User: What surface does this nanobody cover on its target, the ribosomal processing cysteine protease Prp from unclassified Candidatus Riflebacteria?

Target: MIQVDFTDDGNAVCLRVTGHSCLADKGSDIVCSAVSALIQTFAGGVESELQAALSGHLDSGDCNIRVQVDESHKQALRAIFKVFKFGFRKIASSYPEQVKLN

Starting nanobody: QVQLVESGGGLVQAGGSLRLSCAASGIPIKYYNMAWYRQDPGKQRALVARIDPAGSTEYDDSVKGRFTISRDNAKNTVHLQMNSLKPEDTAVYYCNAARFMTKEEYWGQGTQVTVSS

Modelled complex:
Amino acid sequence: MIQVDFTDDGNAVCLRVTGHSCLADKGSDIVCSAVSALIQTFAGGVESELQAALSGHLDSGDCNIRVQVDESHKQALRAIFKVFKFGFRKIASSYPEQVKLN
Amino acid sequence: QVQLVESGGGLVQAGGSLRLSCAASGIPIKYYNMAWYRQDPGKQRALVARIDPAGSTEYDDSVKGRFTISRDNAKNTVHLQMNSLKPEDTAVYYCNAARFMTKEEYWGQGTQVTVSS
């Protein structure tokens, strides 16, 4: 079961994803692929577009990243956070036995 | 133009200390994973120490407890404090700046560290 923790405390946005176990062979697991796409798009997007400072690690089956931006980008980061949290919520509601948004 | 300039290398006796410095220009290092790598002749560069934007560090096992990486975002510099040096530490040391996701990466020109017995 994939566990997703995604929070914004006003100072940083933190994303933790654990339990990346595939329902089938890797590469054909659509749930794992959807979660991975959200992780990569969120992290890469804020780094590229907001000059975000990223810390942590991104390993197969365990993602733990902390995202910070300059003050001028905090409103944009908050908006992007809400959009991607909706994405994780939608995956979790569609596949509740495989993904949990905490 | 992005530049990373290393300094502080040189010749030192075994058991001695050196402090390497890396001065960055053209990028604000606060957004980058900063690292020191070493290169032995005919080998690929190997990670020695890394420090992320949050200040979390990672060390190669051979240097744990002897080397300390640090960053000063206000001065745009990274340092490697090298204590209890051994002849095996002899290498060219490179400063590295890398983005976490987009793989944007920069290297310094290297500084020679030579540890005599």

Advisor: It covers a helix running through the target's Q40, A43, G44 and E47, the stretch from Q51 to L58 with its short strand, and nearby I65 and D70. Numbering is sequential along each chain, with no antibody scheme. All structures and binding changes here are computed, not measured in a lab. Each trial is compared with the parent, the best design so far.

User: The first trial is R99Q/M101L, in CDR3. Binder R99 hydrogen-bonds to target Q51 and the backbone of E47 and A52, while M101 rests on target Q40, A43, G44 and L58. Is the variant predicted to bind less or more avidly?

Advisor: Far less avidly, with no reliable pose. Glutamine lacks arginine's reach and charge, and leucine branches where methionine is slender, but either replacement could be responsible.

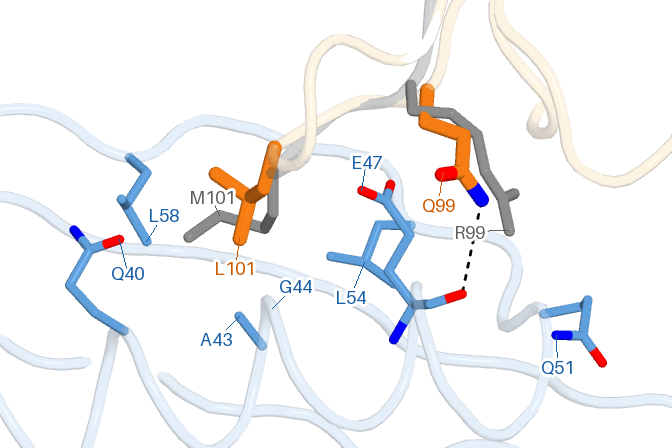
R99Q/M101L near target Q40, E47, Q51 and L58, with old side chains gray, new ones orange and target residues blue. Dashes in these pictures mark polar contacts in a single prediction; the discussion ignores those that don't recur across predictions.

User: Binder Y31, in CDR1, touches target Q51 and hydrogen-bonds to D70. Does Y31F/R99W, which also replaces that arginine, represent a predicted improvement?

Advisor: No, a large regression, and the binder's placement becomes uncertain. Phenylalanine has no hydroxyl and tryptophan cannot reproduce arginine's hydrogen bonding, though their effects cannot be separated here.

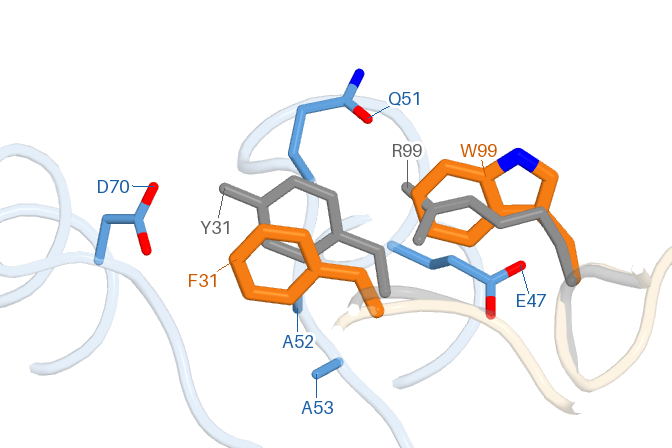
Y31F/R99W overlaid on the parent's pose, near target E47, Q51, A52 and D70.

User: Binder T102 hydrogen-bonds to target E47 through both backbone and side chain. Would the nanobody be expected to bind better or worse after T102R?

Advisor: Neither, it should be similar, so the parent stays. Arginine keeps the backbone bond but forms no salt bridge with target E47, which binder M101 now leans on. The threonine hydroxyl seems dispensable in this variant.

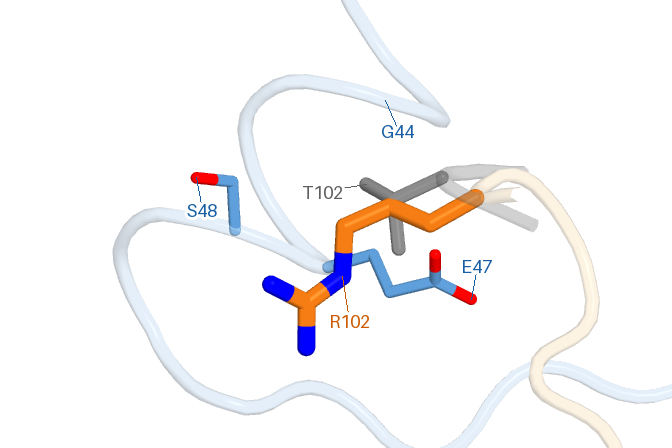
T102R beside target G44, E47 and S48.

User: Binder P53, in CDR2, lies against target A53, L54 and S55. With P53R, is predicted binding tightened or loosened?

Advisor: Greatly loosened, by the look of it, and no dependable complex emerges. A compact, rigid proline probably fits against this strand in a way that a long, charged side chain cannot.

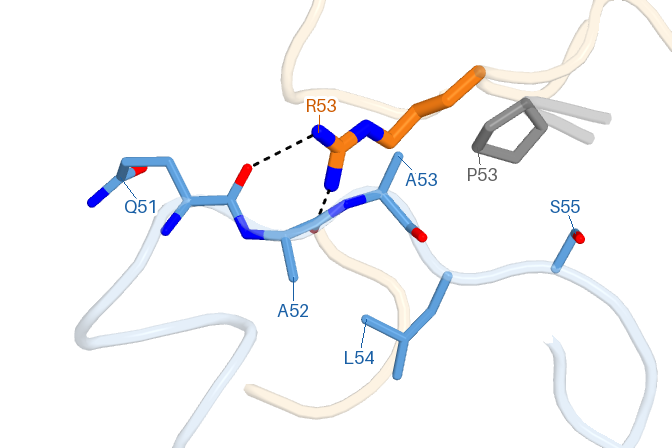
P53R beside target A53, L54 and S55.

User: Binder F100 nestles among target L54, G56, H57, L58 and I65, next to M101 on the helix. Should F100Y/M101E bind less or more avidly?

Advisor: Far less avidly in the prediction, which settles on no clear pose. Both replacements bring polar groups to a largely nonpolar patch, and the glutamate may also repel target E47.

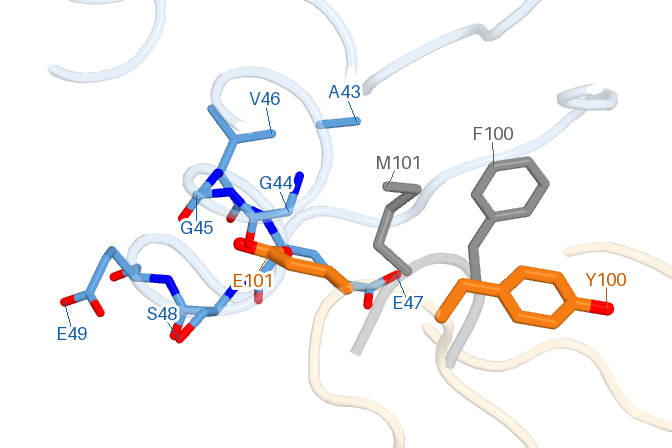
F100Y/M101E overlaid on the parent's pose, near target A43, G44, E47 and S48.

User: Besides its side-chain contacts, binder M101 makes a backbone hydrogen bond to target E47. Is M101W a predicted improvement?

Advisor: No, a regression. Tryptophan touches target A43, G44 and L54 but loses Q40, L58 and that bond. Binder F100 gains contact with target S55, while binder P53 and A54 lose theirs, suggesting that the bulky ring shifts the whole nanobody.

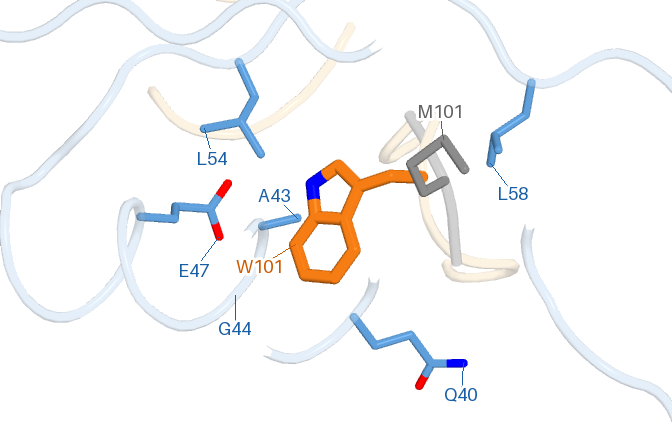
M101W, with the parent overlaid on the new pose, near target A43, G44, E47 and L54.

User: Would Y31T, replacing the binder tyrosine that meets target Q51 and D70, make modelled binding better or worse?

Advisor: Neither, and it is not kept. Threonine settles against target A52 and A53 instead, while binder P53 and A54 lose their contacts with target S55. The tyrosine's hydrogen bond appears not to be essential.

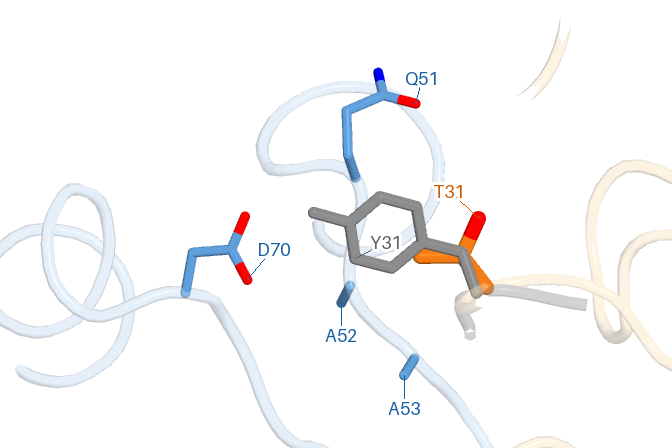
Y31T near target Q51, A52, A53 and D70.

User: With Y31E at that same spot by target Q51 and D70, is computed binding tightened or loosened?

Advisor: Tightened, by the look of it, so Y31E becomes the parent. Glutamate keeps the contact with target Q51 but sits near the like charge of D70, which would normally be unfavorable. The contacts do not explain this gain.

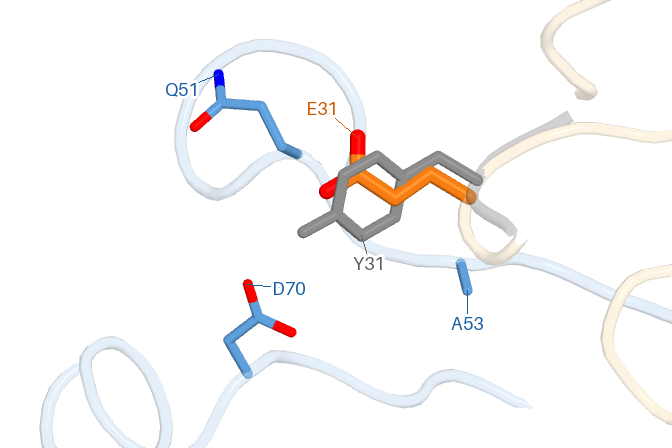
Y31E near target Q51, A53 and D70.

User: Binder M101 and T102 both hydrogen-bond to target E47 through their backbone, and T102 now also touches S48. Is M101P/T102S expected to bind less or more avidly?

Advisor: Far less avidly, without a trustworthy pose. Proline has no backbone NH to donate and constrains the loop, making it the likelier cause, although the serine is not tested separately.

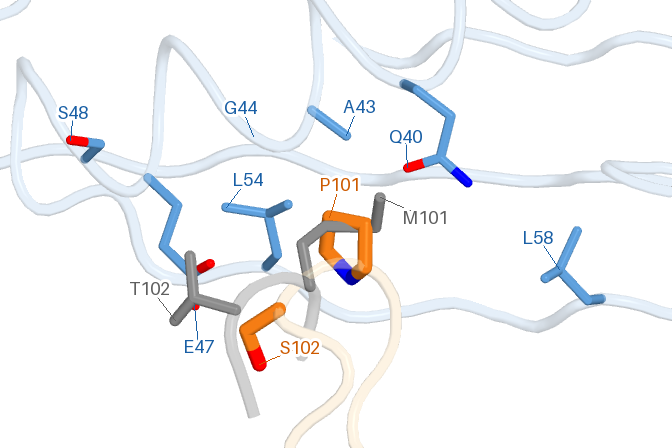
M101P/T102S near target Q40, G44, E47 and S48.

User: Does M101V alone, replacing the methionine that spans target Q40, A43, G44 and L58, improve predicted binding?

Advisor: No, it is a regression. Valine touches target A43, G44 and E47 and keeps the backbone bond, but falls short of Q40 and L58. Binder P53 also slips off target S55. In this parent, the lost packing may account for the decline.

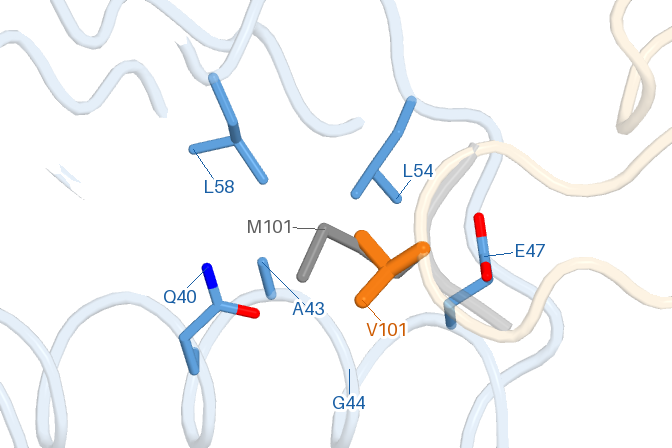
M101V near target Q40, A43, G44, E47 and L58.

User: Binder A54 makes a backbone hydrogen bond to target S55, and binder F100 makes one to E47 while filling the patch by L54. Would A54F/F100P be expected to bind better or worse?

Advisor: Much worse, apparently, with no well-defined complex. Proline could disrupt the backbone bonding to the target helix, and phenylalanine could crowd the strand. The pair leaves the cause open.

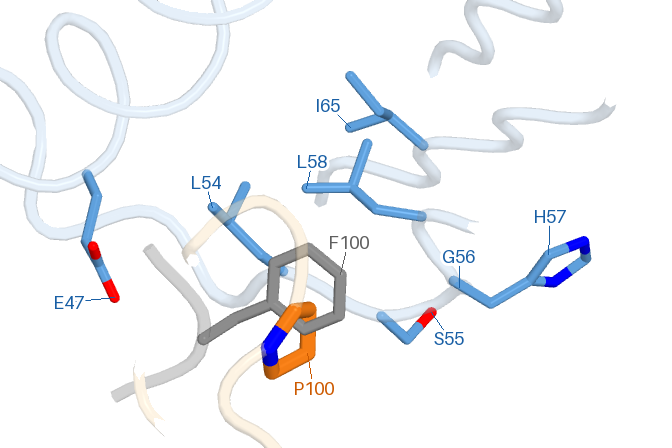
F100P near target E47, L54, L58 and I65.

User: F100M/T102Q replaces the binder's ring on that patch and its threonine by target E47 and S48. Is predicted binding tightened or loosened?

Advisor: Seemingly neither, so the parent stands. Methionine touches target L54, S55 and G56, glutamine lies against E47 and S48, and binder M101 gains target L54. Both backbone bonds to E47 survive, which may preserve the fit, or the replacements may offset each other.

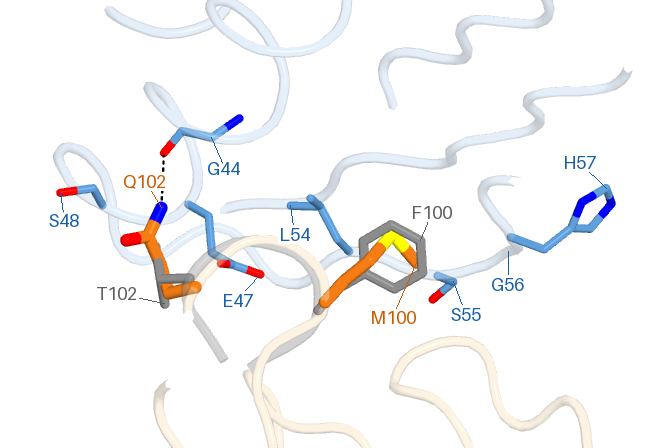
F100M/T102Q near target E47, S48, L54, S55 and G56.

User: In this parent, binder R99 lies along target E47 and hydrogen-bonds to the backbone of A52. Is R99N predicted to bind less or more avidly?

Advisor: Far less avidly, and no convincing pose remains. Asparagine can donate hydrogen bonds, but is probably too short to reach that backbone, and it offers no positive charge beside the target's glutamate.

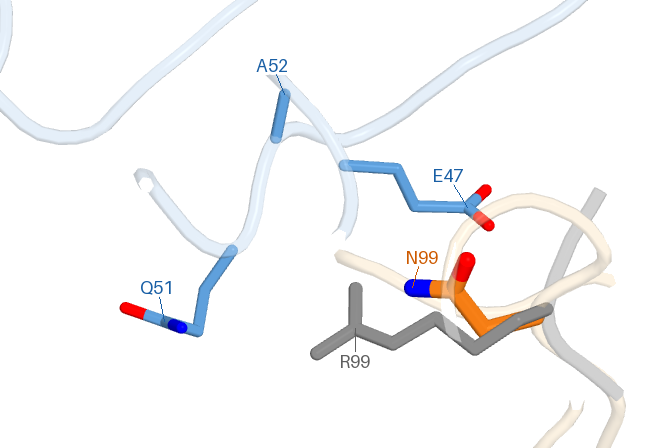
R99N overlaid on the parent's pose, near target E47, Q51 and A52.

User: Binder D52 rests on target S55, and T102 hydrogen-bonds to target E47. Does D52T/T102D represent a computed improvement?

Advisor: No, a large regression, with the binding mode unresolved. An aspartate beside target E47 plausibly causes repulsion, but the threonine could also disturb how CDR2 meets the strand.

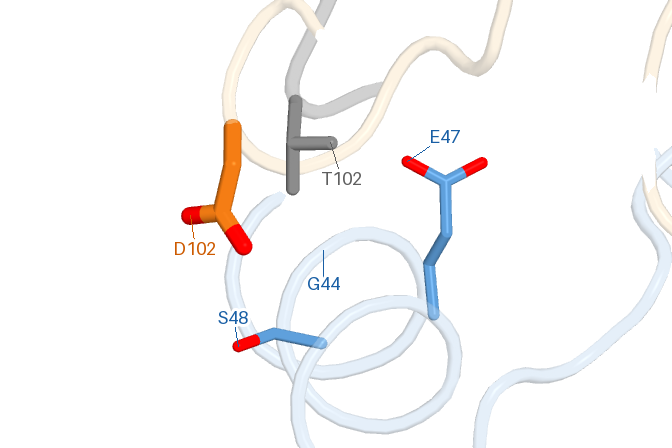
T102D overlaid on the parent's pose, near target G44, E47 and S48.

User: Would R99T, replacing the binder arginine that links target E47 and A52, make predicted binding better or worse?

Advisor: Much worse, apparently, again without a credible pose. Like asparagine, threonine is short and neutral, which supports the idea that this site needs reach, charge or both.

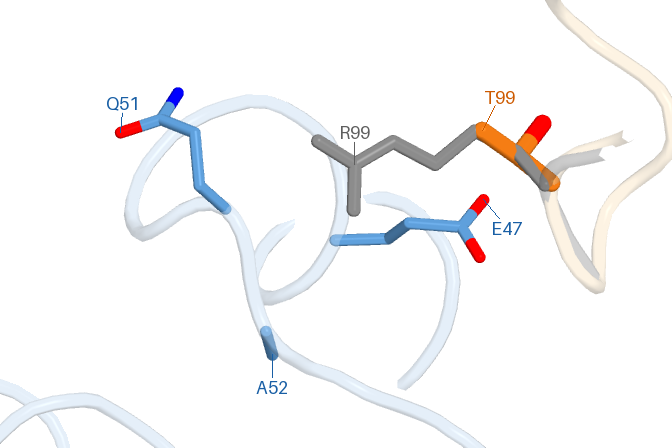
R99T near target E47, Q51 and A52.

User: With F100M alone, replacing the binder's ring among target L54, G56, H57, L58 and I65, is modelled binding tightened or loosened?

Advisor: Tightened, by the look of it, and F100M joins Y31E in the parent. Methionine keeps the backbone bond to target E47 and fits against L54, S55 and I65. Its flexible, nonpolar chain may follow this surface more easily than a rigid ring. The result also suggests that T102Q masked the benefit earlier.

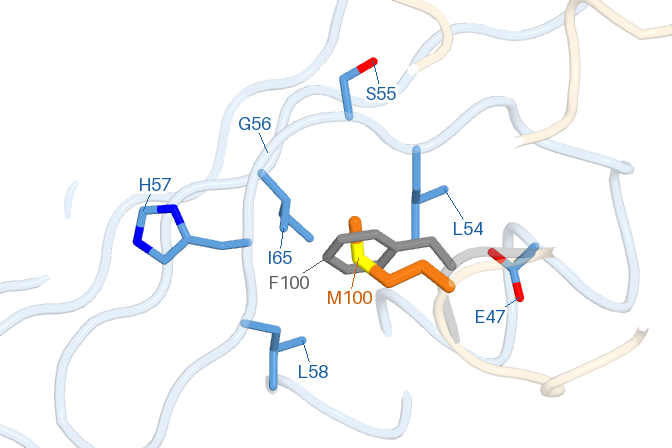
F100M near target E47, L54, S55 and I65.

User: Binder A54 meets target S55 through a backbone hydrogen bond. Should A54H bind less or more avidly?

Advisor: Less avidly, as predicted structures rank it. Histidine hydrogen-bonds to target S55 and Q68 and touches R66. However, binder D52 trades its bond to the backbone of target G56 for one to S55, and binder P53 loses S55. The added contacts seem to cost CDR2 its close fit.

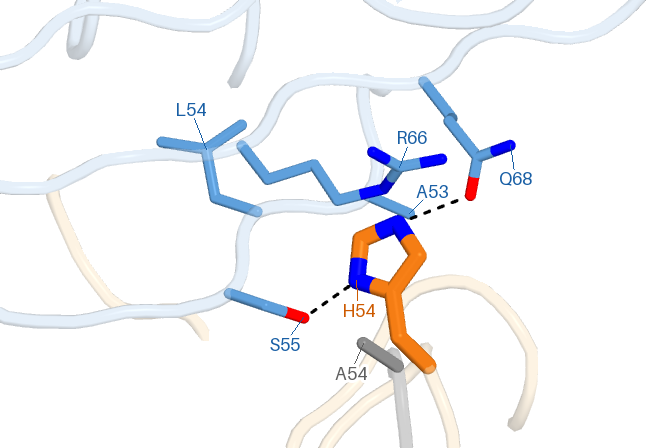
A54H near target S55, R66 and Q68.

User: Binder N33 only grazes target L54, while M101 covers target Q40, A43, G44, E47 and L58. Is N33I/M101V a predicted improvement?

Advisor: Yes, an improvement, and both replacements enter the parent. Isoleucine still just brushes target L54, and valine touches A43 and G44 and keeps the backbone bond to E47. The contacts do not explain the gain. M101V alone was unfavorable before F100M, so its effect may depend on its neighbors, but N33I is never isolated and neither can take the credit.

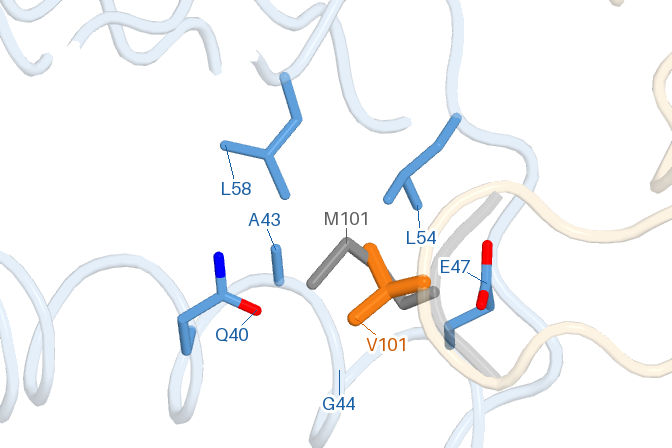
M101V near target A43, G44, E47 and L54.

User: Binder R99 now lies against target E47 and Q51, still bonded to the backbone of A52. Would R99L be expected to bind better or worse?

Advisor: Worse, apparently, so arginine stays. Leucine keeps only the contact with target E47. Binder V101 gains contact there, but T102 no longer packs against target E47 or S48. Nonpolar bulk seems unable to replace arginine's reach and hydrogen bonding.

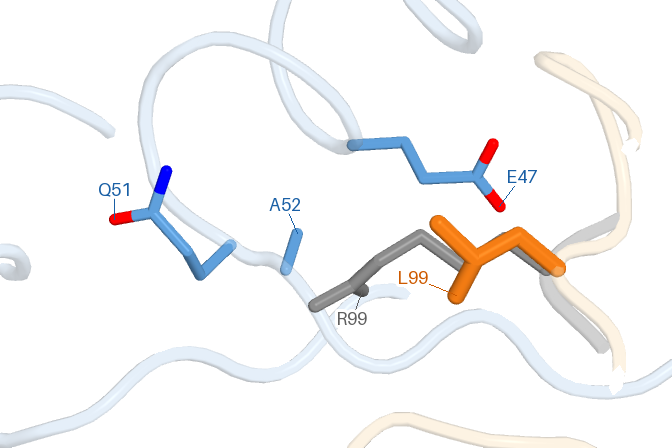
R99L near target E47, Q51 and A52.

User: Which design is best overall, and what does this target want from a binder?

Advisor: The best is Y31E/N33I/F100M/M101V, predicted to bind far better than the start, with a confidently modelled interface.

Final nanobody: QVQLVESGGGLVQAGGSLRLSCAASGIPIKEYIMAWYRQDPGKQRALVARIDPAGSTEYDDSVKGRFTISRDNAKNTVHLQMNSLKPEDTAVYYCNAARMVTKEEYWGQGTQVTVSS

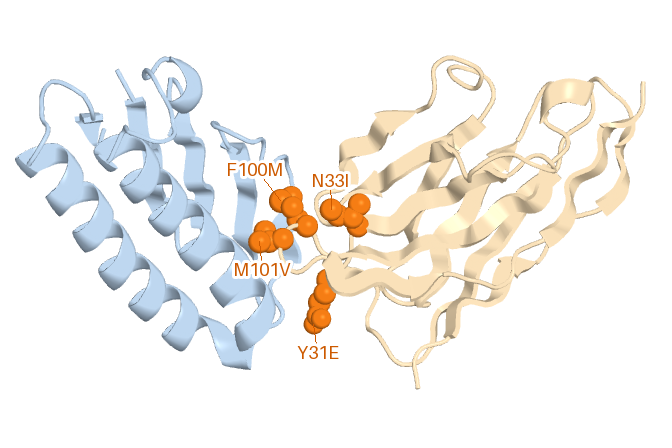
The whole final complex, with the target pale blue, the binder pale orange and side chains that differ from the start as orange spheres.

The predictions favor a CDR3 whose backbone at positions 100 to 102 hydrogen-bonds to target E47, with arginine at 99 reaching the backbone of target A52. Binder position 100 prefers flexible, nonpolar methionine against target L54, L58 and I65. Position 101 suits methionine over target A43 and G44, or valine when accompanied by I33 and M100. Threonine serves at 102, where arginine is also tolerated.

In CDR2, they favor the compact D52, P53 and A54 against the target strand around S55. In CDR1, K30 keeps a salt bridge to target D70, though its importance is untested, and glutamate is preferred at 31 for unclear reasons.

They argue against replacing binder R99 and against large side chains at 53 or 54, or tryptophan at 101. Proline at 100 or 101 and acidic residues at 101 or 102 also look risky, although that evidence comes only from paired replacements.